# Reshaping a minibinder against a lipoprotein

The surface in question belongs to a lipoprotein and combines a helical face, neighboring strands and several loops. The binder that covers it is a 63-residue miniprotein. All structures and binding outcomes here come from modelling, and none from experiment.

Target sequence: MARRSLPTAAAFAVGAALLLTACGGGGDDGSKDKTEGAGGGSDKPSASASADPAGPDVSVPKDLNLVFDFSAPSDPKQAGAVDNAANYIRALKHGIVRQDANDPGYRYYSGAQAARYAKTQINAWIDGGWVPTGTDRYFKSDATELSEGKAVLVTFCRNQAKSFSKDIKGGKVHTGKESLDSYQKFSVLMSPPKGGDKIWKAQKIEVQGRVKECRG

Starting binder: MKLRTYTFTAPYRHDGRIQSYAKSFKSDEPFTPETIEKIKEYLKKEFKGYIVVFMEFVEEDDE

This is the structural model for those sequences.
Amino acid sequence: MARRSLPTAAAFAVGAALLLTACGGGGDDGSKDKTEGAGGGSDKPSASASADPAGPDVSVPKDLNLVFDFSAPSDPKQAGAVDNAANYIRALKHGIVRQDANDPGYRYYSGAQAARYAKTQINAWIDGGWVPTGTDRYFKSDATELSEGKAVLVTFCRNQAKSFSKDIKGGKVHTGKESLDSYQKFSVLMSPPKGGDKIWKAQKIEVQGRVKECRG
Amino acid sequence: MKLRTYTFTAPYRHDGRIQSYAKSFKSDEPFTPETIEKIKEYLKKEFKGYIVVFMEFVEEDDE
């Protein structure tokens, strides 16, 4: 077994320190999590996450509560990158709910490896015959400017302890217990608007599971 | 000679959920089908009790 060729070197360069400012409608509830992980946040979940009016619909059904407890950085470029990283996740979930591996949502908010990642995830849900339900919470957002502003690395945690798969046929919800597997860390490399594009797009994504720092 | 960035994604089912594993690493040699199969077997063992749903490798050159 060639395990040694598997160890991960993060492909992202770490840039200079970034300014982070709480802004997510709810303010002080931003990336710090003092509220319950279950849905029904006191925040304005849509404050950082209005879908681009020029973009495709990325809405999800009411039985899937997507919560983005993100702080908006004071730098408008970084704030835009953070907003569009959240929109990339919404678009991914929308594609899953639509059961459509070619859904325009994720294709609008991503390119390169991040678009392939989204398509692979959607196909996995299609193969299982499942859609997500419950509360899926993303929090502890951070933005790091790279390459003199030519990219922004957005990182955040996910708590999926209250989000479960539901059979499309028959509607059975497959529940599970909270564990360290509930907690993931996402690293999304965002590219700036260019060539007529008005939004930041996800180009590369890494997902690390079982992250103790993401509990909560 | 150039380093290549390899990215793979391995969604899997566990405990009522579909989870994901997405990692990147650099190498100065391309992956062969044999190496890809070895990585799949490693992931299968690493995620004991899980079913690997789909796995994709994409080679990206770093110029």

The starting binder has no reliably predicted position on the target. Each candidate edits the best design so far and is compared with it.

## Candidate 1

What does Gly16Thr/Arg17Glu do where a binder loop enters the second strand?

Result: The pair is computed to be unfavorable and is dropped. It removes a flexible glycine and reverses a charge, but neither design docks convincingly, so contacts offer no explanation.

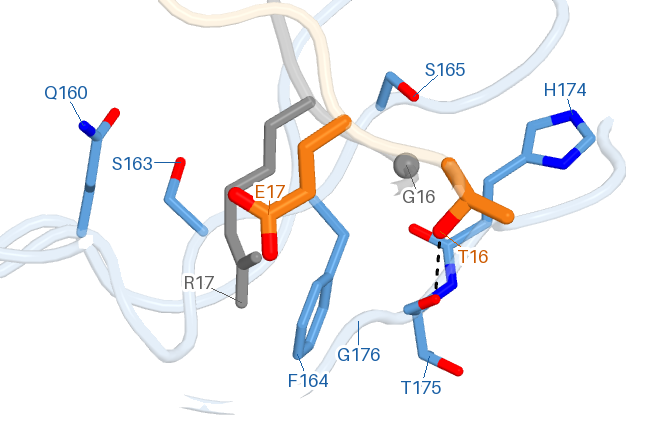
Gly16Thr/Arg17Glu near target Gln160, Ser163 and Ser165, with old side chains gray, new ones orange and target residues blue. In every panel, a dashed line is a polar contact in that particular model; the text goes by what most predictions agree on, which may be fewer bonds.

## Candidate 2

How does Phe25Ile/Lys38Arg/Glu41Val, spanning the binder's second strand and helix, compare?

Result: Expected affinity is essentially unchanged. The binder's placement stays uncertain, and the edits are not kept.

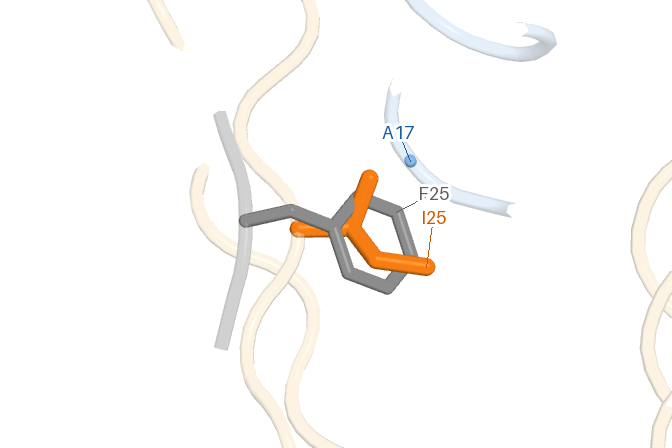
Phe25Ile near target Ala17, with the old binder laid onto the new pose.

## Candidate 3

Does His14Lys in the binder's first strand make a difference?

Result: It is about level by the score. Adding a positive charge yields no dependable pose, so the starting design stands.

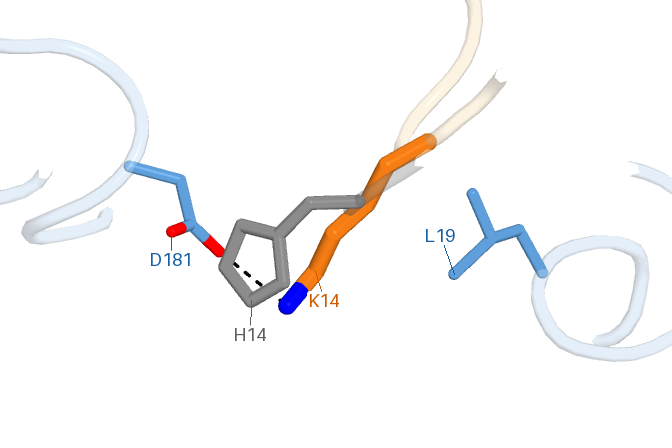
His14Lys near target Leu19 and Asp181, with the old binder laid onto the new pose.

## Candidate 4

What follows from Ser20Pro in the second strand?

Result: This edit is expected to enhance affinity and is carried forward. The binder now has a credible pose, with Pro20 resting against target Gln184 and Val207. Proline's compact ring may both fit this spot and stiffen the backbone usefully.

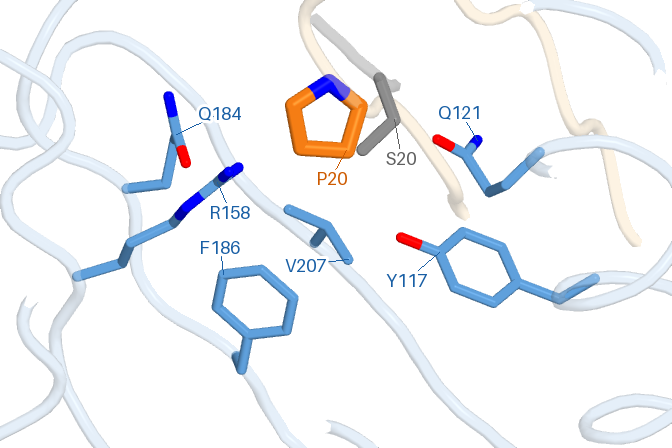
Ser20Pro beside target Gln184, Phe186 and Val207.

## Candidate 5

How does the binder respond to Met1Glu/Arg17Thr/Glu29Ile?

Result: The set is far inferior by the score and is discarded. The pose becomes uncertain again. Binder loop residues Met1 and Glu29 had no lasting contacts, whereas Arg17 hydrogen-bonded to the backbone of target Gln160, Ala161, Ser163 and Lys177. Threonine is too short to span that network, making it the likeliest cause, though it is not tested alone.

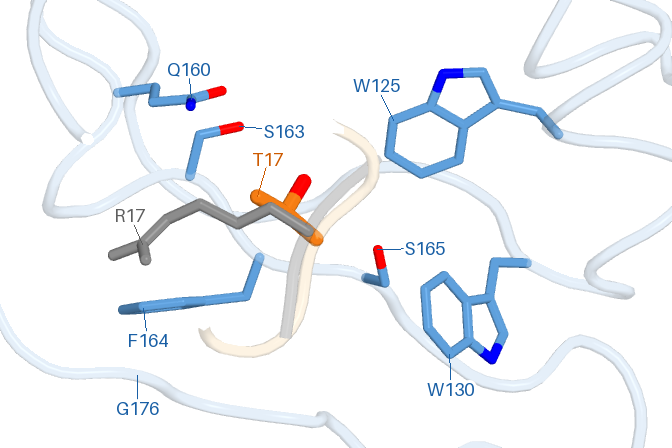
Arg17Thr near target Gln160, Ser163, Phe164 and Gly176.

## Candidate 6

What happens with Pro20Leu?

Result: A large reduction in affinity is expected, so Pro20 stays. Its packing against target Gln184 and Val207 gives way to an uncertain pose. Since neither serine nor leucine supports docking, proline's shape or rigidity probably matters more than hydrophobicity alone.

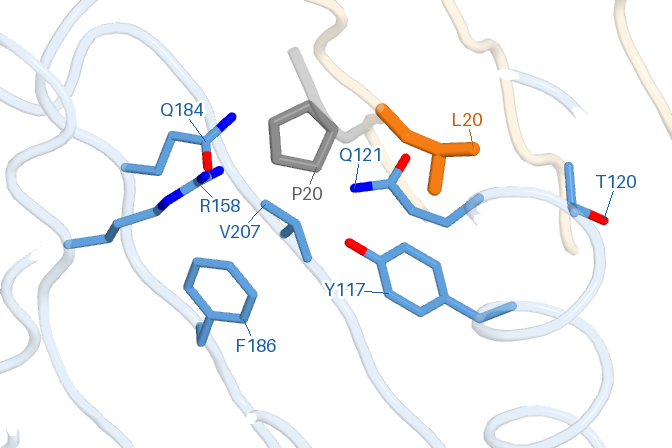
Pro20Leu near target Gln184, Phe186 and Val207.

## Candidate 7

What is the effect of His14Glu/Asp28Trp?

Result: The combination is computed to be unfavorable and is set aside. Binder His14 hydrogen-bonded to target Asp181, while Glu14 puts a negative charge near that acid, plausibly repelling it. The binder shifts, and its Arg17 stops packing against target Ala161. Binder loop position 28 has no regular contact in either form.

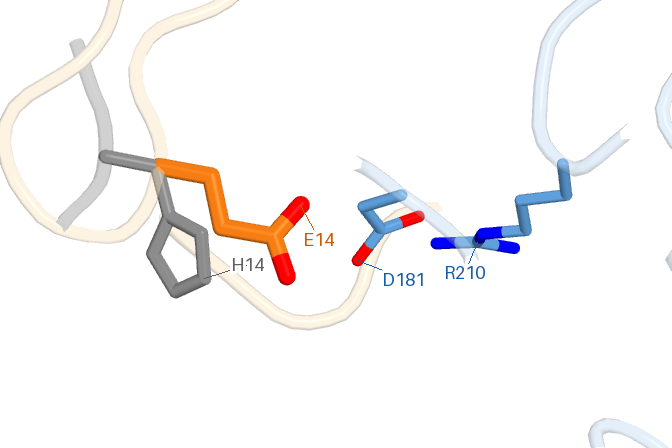
His14Glu with target Asp181 and Arg210.

## Candidate 8

How does Pro11Phe/Glu46Leu, in the first strand and the helix, fare?

Result: It is expected to enhance affinity greatly and becomes the best design so far. Binder Pro11 lay against Thr120, Gln121 and Ala124 on the target's helical face, and the larger Phe11 also reaches Tyr117. Binder Leu46 meets target Gly15, where glutamate had no stable partner. As the pose moves, binder Arg13 gains a hydrogen bond to target Ser165, and binder His14 loses its bond to target Asp181. Broader nonpolar packing may explain the gain, to which either edit could contribute.

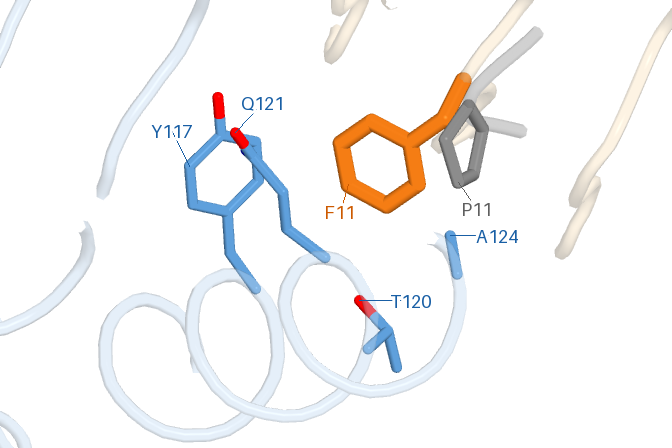
Pro11Phe against target Tyr117, Thr120, Gln121 and Ala124.

## Candidate 9

What comes of Thr9Ile/Arg13Phe/Phe47Tyr?

Result: These edits are superior by the score, and all are retained. In the binder's first strand, Ile9 packs against target Tyr117, which threonine only grazed. Phe13 keeps arginine's contact with target Trp130 and trades the Ser165 hydrogen bond for packing on His174, a setting that should suit an aromatic ring. In a binder loop, Tyr47 lies against target Arg210, whereas phenylalanine touched target Leu18. The pose also shifts, and the credit cannot be divided.

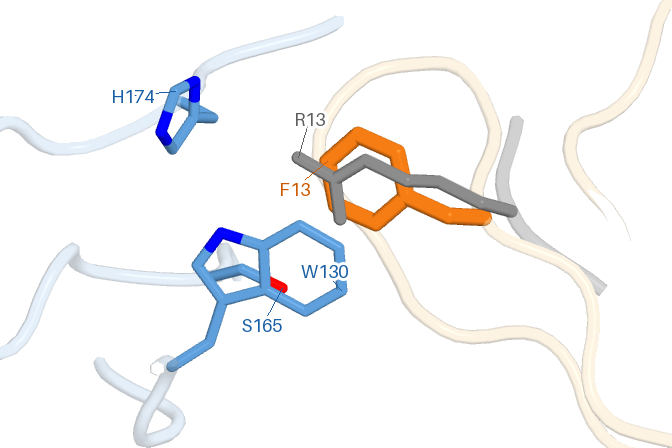
Arg13Phe among target Trp130, Ser165 and His174.

## Candidate 10

How does Phe11Asn compare?

Result: Reduced affinity is expected, and Phe11 remains. Asparagine hydrogen-bonds to target Gln121 and still touches Ala124, but gives up packing on Tyr117 and Thr120. In the shifted pose, binder Ile18 also leaves target Trp130. One polar bond apparently cannot replace the ring's broad coverage of the helix.

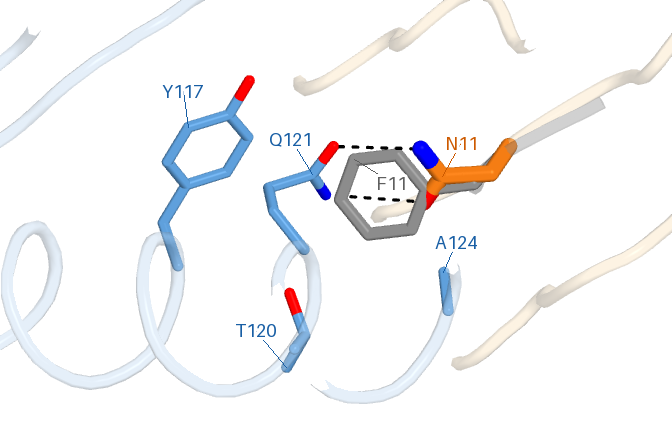
Phe11Asn beside target Tyr117, Thr120, Gln121 and Ala124.

## Candidate 11

What does Phe31Leu/Tyr50Leu/Val52Lys do?

Result: The trio is computed to be favorable and is adopted. In the binder's third strand, Val52 had no persistent contact. Lys52 lies along target Thr120, Asn123 and Ala124 and forms a salt bridge with Asp127. Binder loop residue 50 loses tyrosine's hydrogen bonds to target Asp181 and Arg210, while binder position 31 stays out of steady contact. With the pose adjusted, binder Tyr47 bonds to the backbone of target Gly209. The lysine is a plausible source of the gain, but it is not isolated.

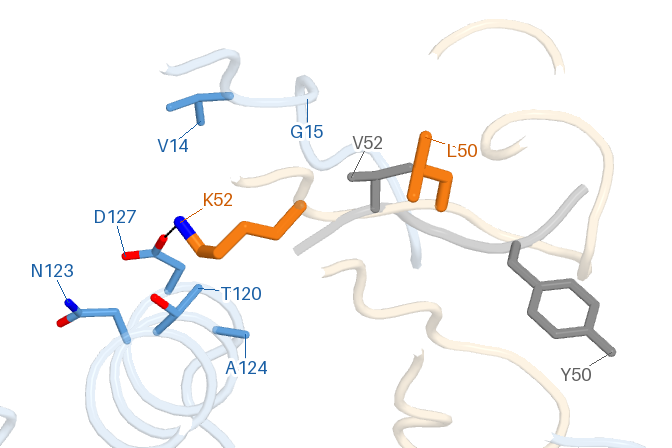
Val52Lys and Tyr50Leu with target Thr120, Asn123, Ala124 and Asp127, the old binder laid onto the new pose.

## Candidate 12

How does Phe13Lys/Gln19Leu/Ala22Val turn out?

Result: It is inferior by the score and is not kept. Binder Lys13 holds target Trp130 but loses phenylalanine's packing on Ser165 and His174. In the binder's second strand, Leu19 touches target Asp181 without glutamine's hydrogen bond. Val22 preserves the backbone bond to target Val207 and adds packing there. The losses at 13 and 19 may outweigh that addition.

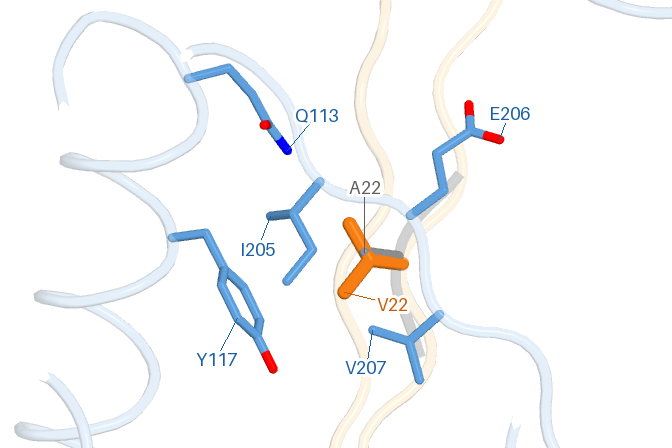
Ala22Val near target Tyr117, Glu206 and Val207.

## Candidate 13

What changes with Gly16Ile in the binder's loop?

Result: This edit is computed to be strongly unfavorable, so glycine stays. Isoleucine packs against target His174 and Thr175, but glycine's backbone-to-backbone hydrogen bond with target Ser165 disappears. The binder moves, and its Phe13 loses target His174. A branched side chain probably distorts or crowds this turn, which would also fit the threonine in candidate 1.

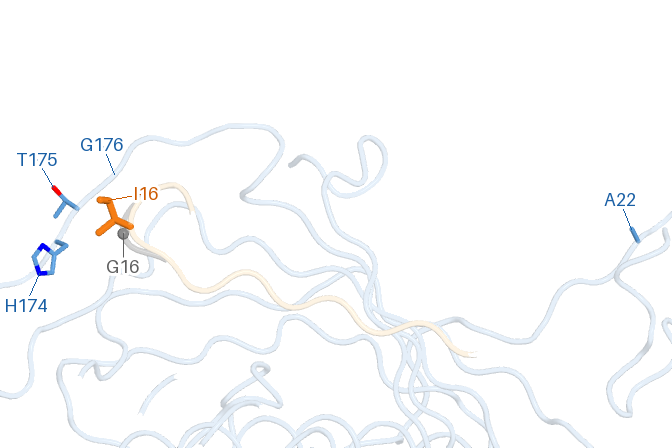
Gly16Ile near target His174, Thr175 and Gly176.

## Candidate 14

What is the consequence of Tyr47Phe?

Result: Expected affinity is about the same, and Tyr47 is left in place. Phenylalanine lacks the hydrogen bond to the backbone of target Gly209 but still packs on Gly209 and Arg210. The hydroxyl therefore seems to add little.

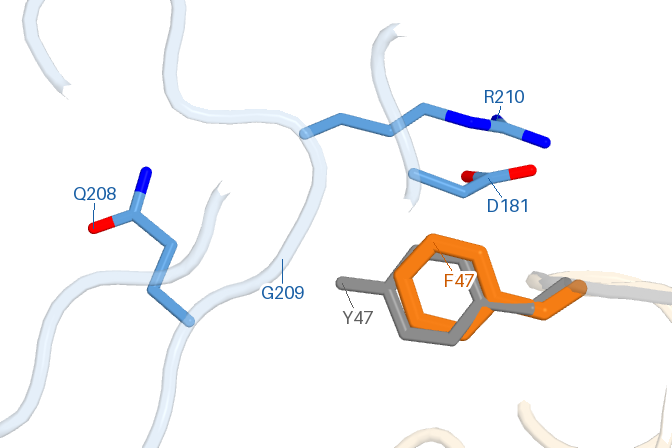
Tyr47Phe beside target Gly209 and Arg210.

## Candidate 15

How does Ile9Val/Phe13Leu/Gly49Asn perform?

Result: It is expected to reduce affinity sharply and is rejected. Binder Val9 still meets target Tyr117, and binder loop position 49 remains without a regular partner. Leu13 keeps target Trp130 but loses Ser165 and His174, as lysine did. The shifted pose also brings binder Asp15 near the like-charged target Asp181 and takes binder Tyr47 off target Gly209. Losing the ring at 13 may contribute, though the edits are not separated.

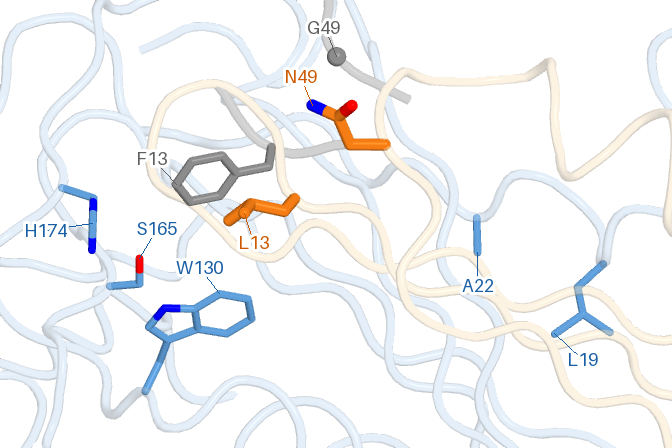
Phe13Leu and Gly49Asn with target Trp130, Ser165 and His174.

## The best design

Candidate 11 is the best overall. It is far superior to the start by the score, and its interface is predicted with confidence. It carries Thr9Ile/Pro11Phe/Arg13Phe/Ser20Pro/Phe31Leu/Glu46Leu/Phe47Tyr/Tyr50Leu/Val52Lys.

Final binder: MKLRTYTFIAFYFHDGRIQPYAKSFKSDEPLTPETIEKIKEYLKKLYKGLIKVFMEFVEEDDE

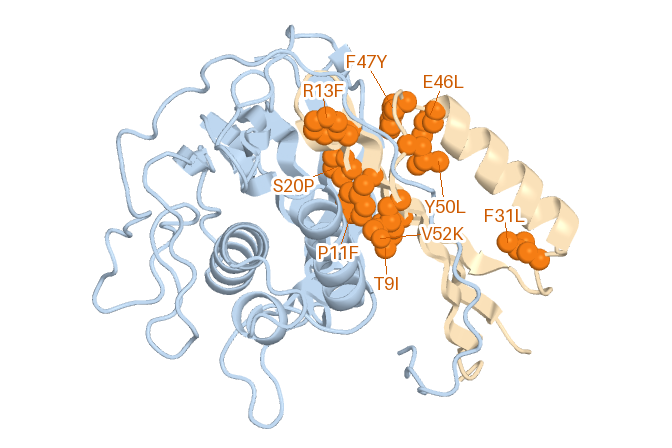
The final complex, with the target pale blue, the binder pale orange and side chains that differ from the start as orange spheres.

## What this target wants

The predictions favor nonpolar coverage of the target's helical face, with an aromatic ring at binder position 11 and an aliphatic side chain at 9. Single edits also support proline at binder position 20, against target Gln184 and Val207, and glycine at 16, beside target Ser165. At binder position 47, tyrosine and phenylalanine serve about equally.

Grouped edits suggest, less firmly, that the binder needs an aromatic residue at 13 between target Trp130 and His174. They also favor arginine at 17 to bond with the target's backbone, a hydrogen-bonding side chain at 19 for target Asp181, and lysine at 52 for target Asp127.

The models argue against branched side chains at binder position 16, leucine at 20, a small polar residue at 11, a shortened side chain at 17, and negative charge near target Asp181.